# Shaping a minibinder for a lipocalin-like protein

Target, a lipocalin-like domain-containing protein from Burkholderiaceae: MQAIGQERRNCTGPQPGTWALQSNTTEDLATGEKAELFGAHPSGYISYGPDCRMSAILIKEGRKPPNSFIPTDAERVDLYNGLVAYAGTYTIEGDKVSHHIDASWNQSWTGTTQVRQFRIEGKTLYIKTLPAKNPLTGKVSSSVLILVKVE

Starting minibinder, 90 residues: SLVERILRVLERRIREVERRAASGDGDAEENAESRDALIRLLPLFRRLVEPDDDPAVRAGRRRVLRTLERSPSLASLYAIEGQMLFSNPI

Predicted starting complex, target first:
């Protein structure tokens, strides 16, 4: 009997630590146009453990508590749209980190692998998402996250 | 086109909310919030490039059109806006 991924895991790399989100910039890959979809000052953290587990909680600037203890439907959608939250294991291959997600705020992601390009320079982590197409606008975009190691 | 049809339905829904507000019908806060949400969608759809041959984009736009034609809830309007603005989850 063997644990899943025991012999094939490779999470050795510079990732271990807690990294605080500084910016999230999205680029339209056809035009080069850039936008800060989580605002100028997003917040939250990505944590990578030496045990090959990771978690991410990323928050849009200005995310507000509901006006009462029972949120309206509109508040629930807005709170959902201002959050990214997931956890799982990670593997590293070259300049890519794969997030093998086993818990997520977006249930469509649970059980999937999300691949990111990364680069670490000192205490700064850069993460770049793969190109993705918006099913309403048709725009193909990629996002770059800049994170700083917490001290 | 699908985008032109979406824009026409948005404008119709805005006029309906404005008529309710002018006649004192319905809840004033709900009317104002619905009007504001509908108005925010107009520029997002006005700037879309047409046509788009991608079947997934056409299907997504048809889904929006159907939603708007069936008297959308505030939650639906926020979900449409969120999908247009946050295209690449991180």
């Amino acid at each position: 009997m063997q644990a899943i991924g025991q012999e094939r895991r490779n999470c050795t790399g510079p990732q271990p630590g807690t990294w605080a989100l500084q910016s999230n910039t999205t680029e339209d890959l056809a035009t080069g146009e850039k936008a800060e979809l989580f605002g100028a000052h997003p917040s939250g953290y990505i944590s990578y453990g030496p045990d090959c587990r990771m978690s991410a909680i990323l928050i849009k600037e200005g995310r507000k508590p509901p006006n009462s203890f029972i949120p309206t439907d509109a508040e629930r959608v807005d709170l959902y749209n201002g959050l990214v939250a997931y956890a799982g294991t990670y593997t590293i291959e070259g300049d890519k980190v794969s997030h093998h997600i086993d818990a997520s705020w977006n249930q469509s992601w649970t059980g999937t692998t999300q691949v990111r390009q990364f680069r670490i320079e000192g205490k700064t982590l850069y993460i770049k998402t793969l190109p993705a197409k918006n099913p309403l606008t048709g725009k193909v975009s990629s996002s770059v996250l800049i994170l700083v190691k917490v001290e | 086109s699908l985008v032109e049809r979406i824009l026409r339905v948005l404008e119709r829904r805005i006029r309906e909310v404005e008529r309710r507000a002018a006649s004192g019908d319905g809840d004033a806060e709900e009317n104002a919030e619905s009007r504001d949400a509908l108005i925010r969608l107009l520029p997002l759809f006005r700037r879309l490039v047409e046509p788009d041959d991608d079947p997934a984009v056409r299907a997504g736009r048809r889904r929006v059109l159907r939603t708007l034609e069936r008297s959308p809830s505030l939650a639906s309007l926020y979900a449409i806006e969120g999908q247009m603005l946050f295209s690449n989850p991180i």

The binder's third and fourth helices meet a target loop containing Pro135, Leu136 and Thr137. The fourth also lies against the target helix bearing Ala74 and Val77, while the binder's tail reaches the target's strands. Below, residues belong to the binder unless assigned to the target.

Every structure and binding effect here is computed, not measured. Each candidate is made from the incumbent, the best design so far.

## 1. E33L+L74Y

If built, would E33L+L74Y bind better than the starting design?

Probably not; it is predicted to fall short and is dropped. Both positions originally only graze target Ala74. Leu33, in helix 2, now packs against it, and Tyr74, in helix 4, hydrogen-bonds to target Asp73. These added contacts do not explain the loss.

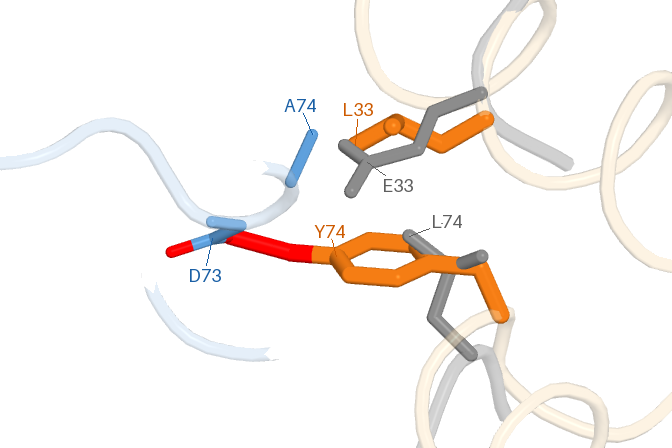
E33L+L74Y near target Asp73 and Ala74, with the old binder overlaid on the new pose, old side chains gray, new ones orange and target residues blue. Each close-up shows one of several predicted models, with close polar atoms joined by dashes; the text counts only contacts that most of the models share.

## 2. R61I+I80E+G82W

Should R61I+I80E+G82W count as a gain in binding?

No, it is predicted to lose heavily. No reliable bound arrangement emerges. In the incumbent, Arg61 of helix 3 hydrogen-bonds to the backbone of target Leu136 and Thr137, which an isoleucine side chain cannot do. New charge near target Leu136 and bulk near target Asn81 may also contribute.

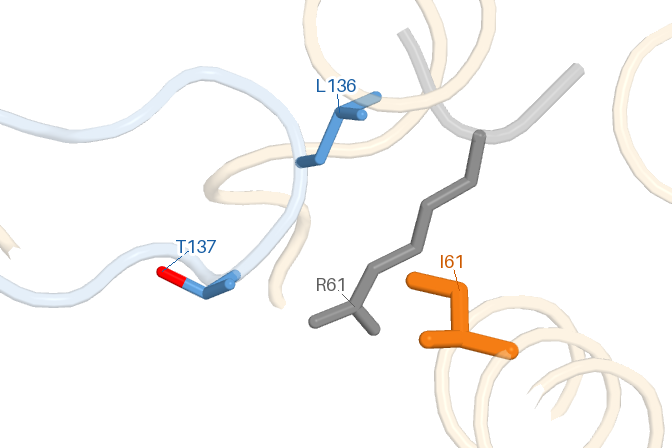
R61I overlaid on the earlier pose, beside target Leu136 and Thr137.

## 3. R47K+N88H

Does R47K+N88H reduce affinity for the target?

No, it raises predicted affinity and becomes the incumbent. Lys47, in helix 2, forms a salt bridge with target Glu33, where arginine had no lasting contact. In the tail, His88 gives up asparagine's hydrogen bond to target Thr129 and packing against target Ala132. Helix 4 also engages the target helix more fully. Neither mutation can be credited alone.

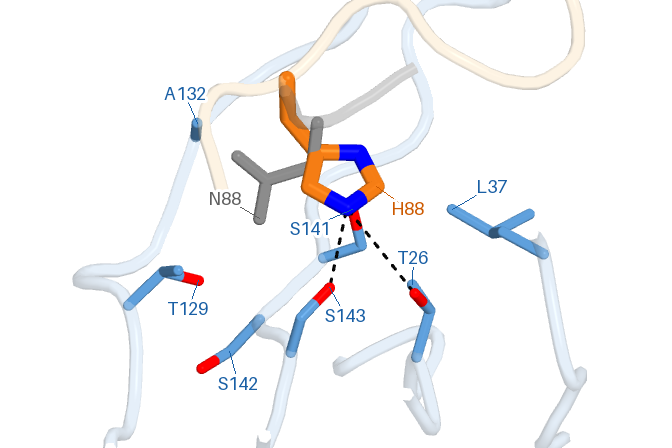
N88H among target Thr129, Ala132 and Ser141.

## 4. G82S+H88N

Does G82S+H88N compromise binding?

Yes, predicted binding suffers badly. Asn88 recovers its hydrogen bond to target Thr129, and Ser82, like glycine, only brushes target Asn81. Meanwhile Asp52 loses its salt bridge to target Lys133, and Ala75 leaves target Asp73 and Ala74. These distant losses may outweigh the restored bond.

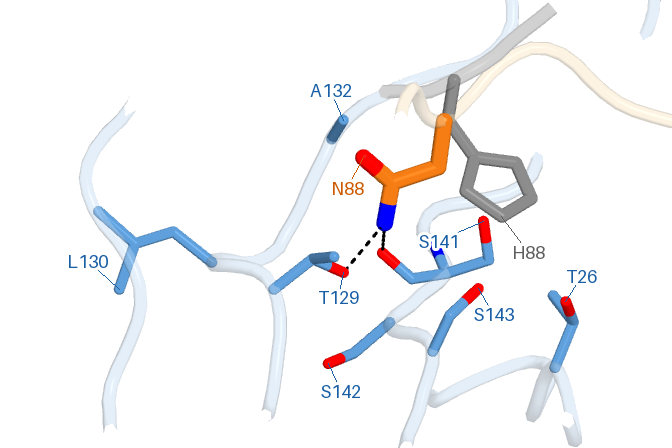
H88N beside target Thr129 and Ser141.

## 5. F86L+S87F

Would F86L+S87F beat the incumbent at binding?

Probably not; they are predicted to be even, so the incumbent stays. In the tail, Leu86 keeps phenylalanine's contacts, including target Leu37 and Phe38, suggesting that a ring is unnecessary. Phe87 spreads across target Ala132 through Pro135, where serine made little contact, without net benefit.

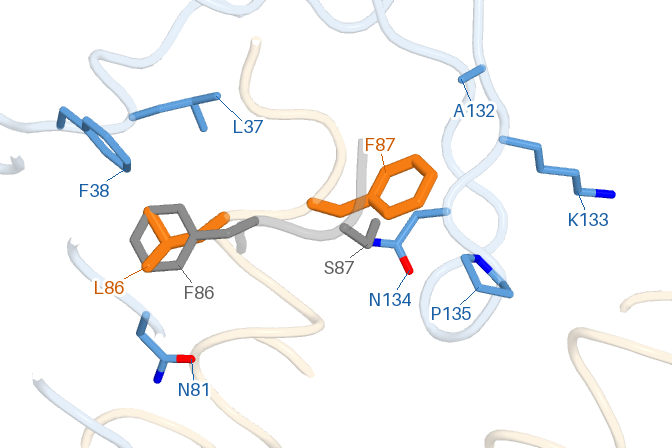
F86L+S87F with target Leu37, Phe38 and Ala132 through Pro135.

## 6. L48A+A56E

Is L48A+A56E a gain-of-binding candidate?

Yes, it gains predicted binding, and both mutations carry forward. Ala48 rests against target Thr137 as leucine did, while its loop neighbor Val49 gains a backbone-to-backbone hydrogen bond with that threonine and packs against target Gly138 and Lys139. The smaller side chain may let the loops approach, though its effect is not isolated. Glu56, like alanine, only skims target Pro135.

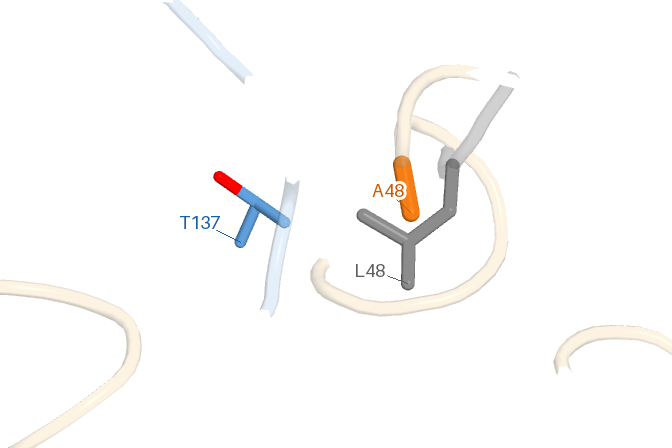
L48A beside target Thr137.

## 7. P43E+S76T

Does P43E+S76T lower affinity?

No, predicted affinity stays about the same, and the incumbent remains. Neither position 43 in helix 2 nor position 76 in helix 4 consistently touches the target, before or after, which probably explains the tolerance.

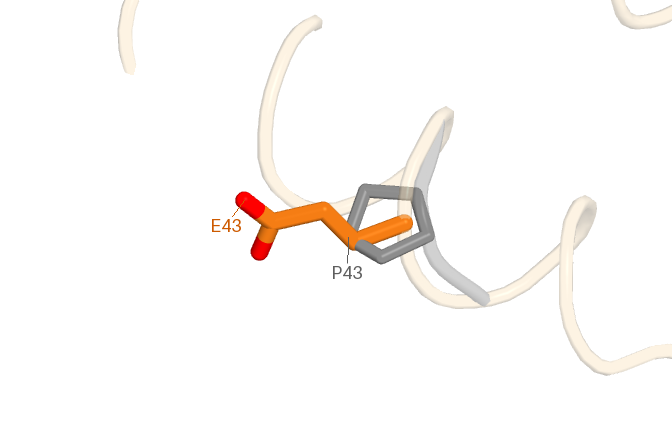
P43E, with no target residue close enough to draw.

## 8. K47W+G60F+L74W

Does K47W+G60F+L74W impair binding?

Yes, modelled binding is severely impaired, with no dependable placement of the binder. Large aromatics replace the lysine paired with target Glu33, the glycine beside target Leu136 and the leucine against target Ala74. Crowding is plausible, but no single mutation can be blamed.

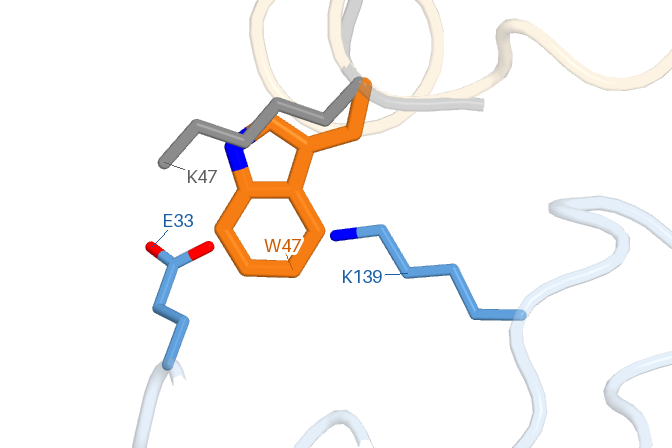
K47W overlaid on the earlier pose, near target Glu33 and Lys139.

## 9. E56V+V57I+P89L

Would E56V+V57I+P89L bind more tightly than the incumbent?

Probably not; the prediction is roughly a tie, and it is not kept. In helix 3, Ile57 preserves valine's packing against target Pro135, and position 56 stays peripheral. In the tail, Leu89 only brushes target Trp109, against which proline packed.

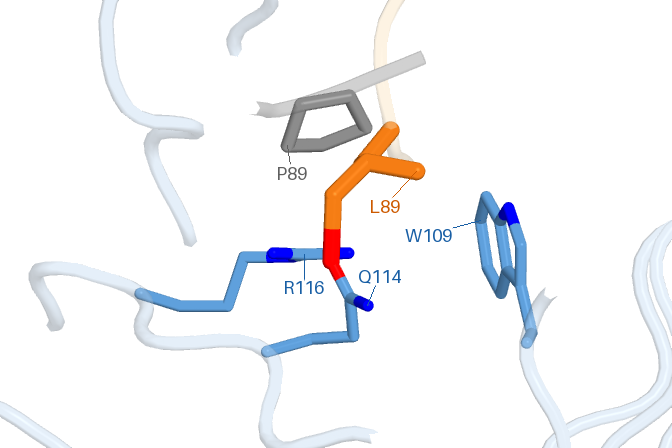
P89L near target Trp109, Gln114 and Arg116, with the old binder overlaid on the new pose.

## 10. D54N+A79K

Should D54N+A79K be considered a binding gain?

No, the predicted loss is large, and the bound position becomes uncertain. Asparagine removes the charge that pairs loop residue Asp54 with target Lys133, while Lys79 puts a long, charged side chain near hydrophobic target Val77. Either could be responsible.

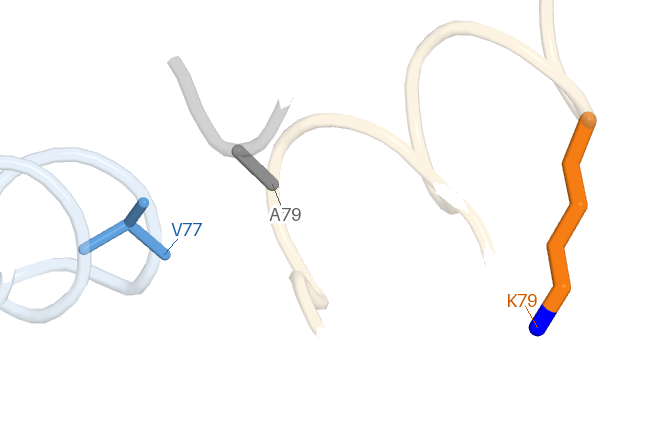
A79K overlaid on the earlier pose, beside target Val77.

## 11. V49T+Y78P

Does V49T+Y78P reduce affinity?

Yes, predicted affinity falls sharply. Thr49 loses valine's backbone hydrogen bond to target Thr137 and its packing against target Gly138 and Lys139. Pro78 retains most of tyrosine's contacts but loses target Asp78. The loosened loop may be costly, as may proline's tendency to distort helix 4.

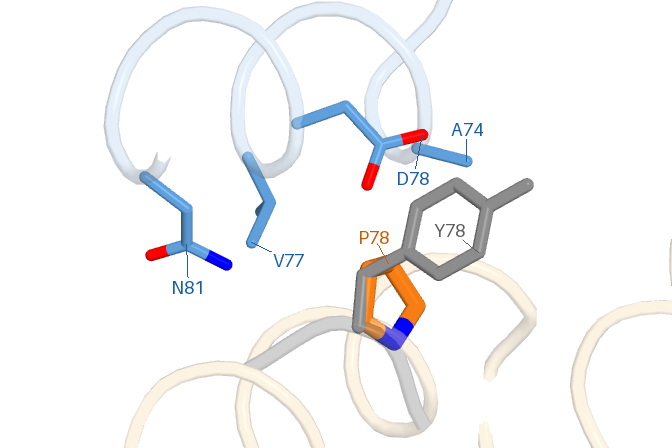
Y78P facing target Ala74, Val77, Asp78 and Asn81.

## 12. L44S+R61I+V64W

Does L44S+R61I+V64W compromise binding?

Yes, computed binding is far weaker. Ile61 loses arginine's hydrogen bonds to the target loop. Trp64 still packs against target Leu136, and position 44 stays marginal, but the binder shifts and Asp54 parts from target Lys133. This second loss involving R61I suggests that arginine matters, although other mutations accompany it both times.

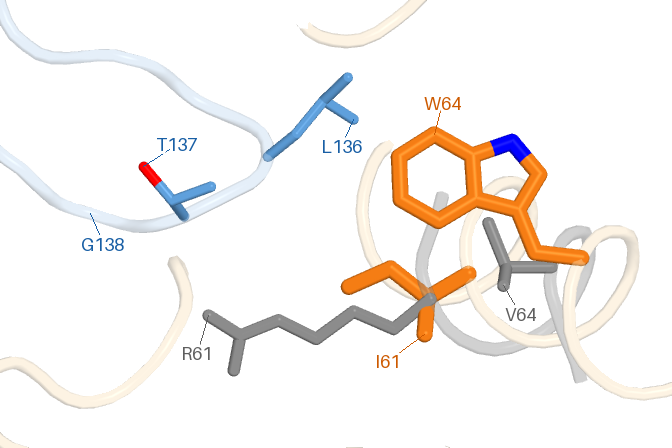
R61I+V64W beside target Leu136, Thr137 and Gly138.

## 13. G60K+L74F+M84E

If made, would G60K+L74F+M84E outbind the incumbent?

Probably not; it is predicted to fall far short, without a trustworthy bound structure. In the incumbent, Met84 of helix 4 packs against target Leu136 and Thr137. Glu84 and Lys60 would both bring charge near that nonpolar leucine, a likely mismatch. The role of Phe74 is unresolved.

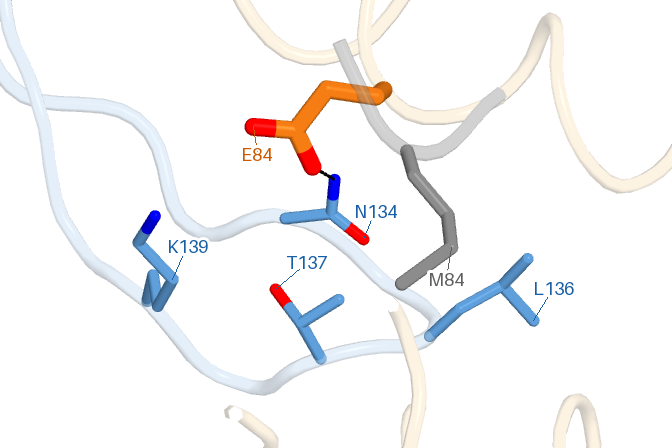
M84E among target Asn134, Leu136, Thr137 and Lys139.

## 14. V57W+Y78M

Does V57W+Y78M qualify as a gain in binding?

No, it loses much predicted binding. Trp57 leaves valine's place against target Pro135 for target Lys133 and Gly138, and Val49 loses target Lys139. Met78 keeps tyrosine's contacts, so the bulk at position 57 is the likelier cause.

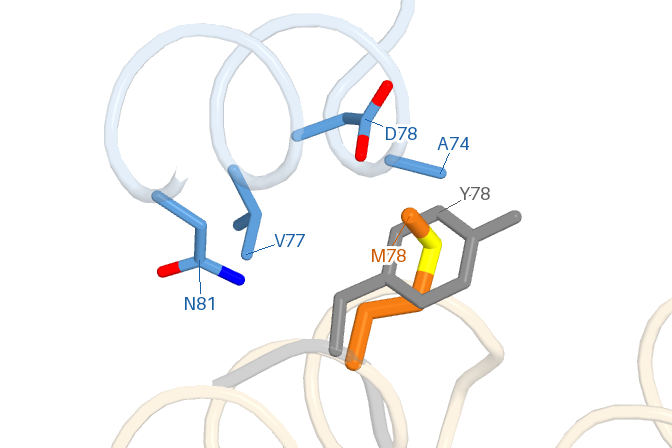
Y78M against target Ala74, Val77, Asp78 and Asn81.

## 15. K47G+Y78A

Does K47G+Y78A weaken affinity?

No, predicted affinity is about level, and the incumbent stands. Gly47 forfeits the salt bridge to target Glu33. Ala78 loses target Ala74 and Asp78 but keeps target Val77 and the backbone hydrogen bond to target Asn81. Neither that salt bridge nor the tyrosine ring appears essential.

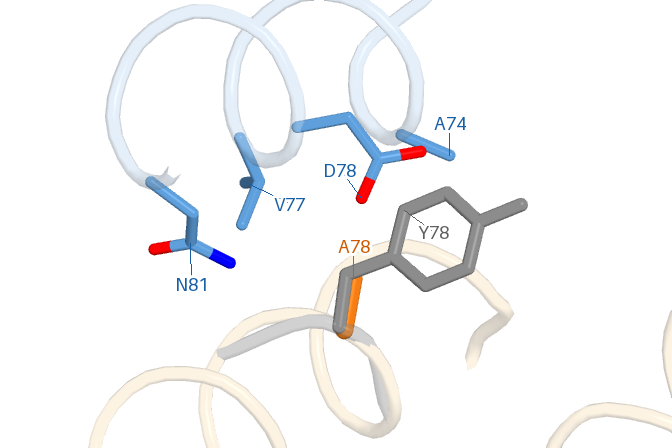
Y78A opposite target Ala74, Val77, Asp78 and Asn81.

## 16. F45W+S76T+Y78L

Is binding compromised by F45W+S76T+Y78L?

It isn't; predicted binding strengthens, making this the incumbent. Trp45 reaches from helix 2 to target Leu136, where phenylalanine made no lasting contact. Leu78 keeps tyrosine's contacts except target Asp78, and Thr76 stays off the interface. Extra hydrophobic cover for the target leucine is a plausible cause, though F45W is never tested alone.

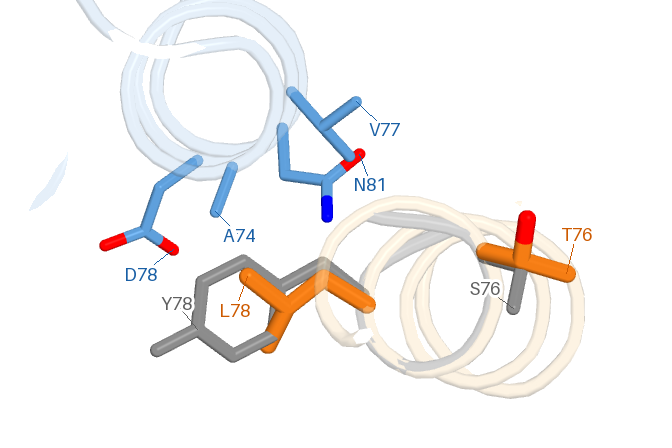
S76T+Y78L with target Ala74, Val77, Asp78 and Asn81.

## 17. R61S+G82S+F86Y

Would R61S+G82S+F86Y surpass the incumbent at binding?

Probably not; it is expected to trail far behind. Ser61 keeps arginine's hydrogen bond to target Leu136 but not to target Thr137. Tyr86 leaves target Leu37 and Phe38, perhaps because its hydroxyl suits that nonpolar patch poorly. Ser82 gains a hydrogen bond to target Asn81, yet Trp45 and Val49 lose packing.

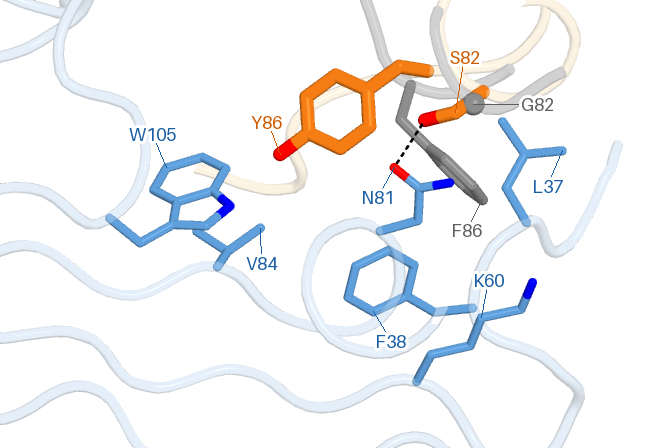
G82S+F86Y near target Leu37, Phe38 and Asn81.

## 18. D52N+V57A

Should D52N+V57A be called a binding gain?

No, it loses predicted binding. Loop residue Asn52 trades a salt bridge with target Lys133 for hydrogen bonds to that lysine and the target Pro135 backbone, and Asp54 loses its bridge too. Ala57 still packs against the proline, so lost charge pairing is the more evident explanation.

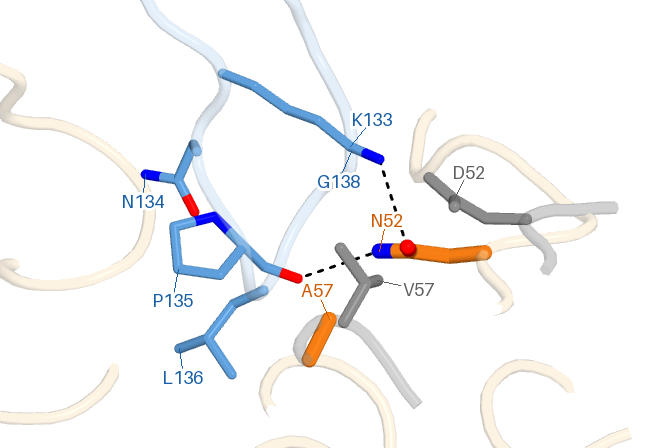
D52N+V57A beside target Lys133 and Pro135.

## The resulting design

Candidate 16 is the best overall. It carries F45W+R47K+L48A+A56E+S76T+Y78L+N88H and is predicted to bind far better than the start, with a confidently modelled interface.

Final sequence: SLVERILRVLERRIREVERRAASGDGDAEENAESRDALIRLLPLWRKAVEPDDDPEVRAGRRRVLRTLERSPSLATLLAIEGQMLFSHPI

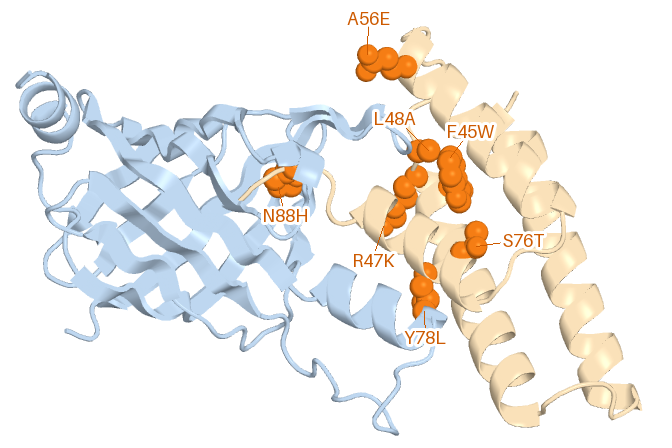
The final complex, with the target pale blue, the binder pale orange and side chains that differ from the start as orange spheres.

## What does this target want from a binder?

The predictions favor a close grip on target Lys133 through Lys139. Hydrophobic Trp45, Val64 and Met84 surround target Leu136, Arg61 hydrogen-bonds to the loop's backbone, and acidic Asp52 and Asp54 pair with target Lys133. The backbones of Gln83 and Met84 bond to target Asn134. Small Ala48 beside Val49 suits the approach to target Thr137, while valine or isoleucine at 57 fits target Pro135.

Elsewhere, they favor nonpolar packing: phenylalanine or leucine at 86 against target Leu37 and Phe38, with the unvaried Ile90 resting on the target's strands. Positions 47 and 78 appear more forgiving.

Although the evidence comes from combined mutations, the predictions argue against replacing Arg61, neutralizing Asp52 or Asp54, enlarging Gly82, placing tryptophan at 57 or proline at 78, and bringing charge to positions 60, 80 or 84 around target Leu136.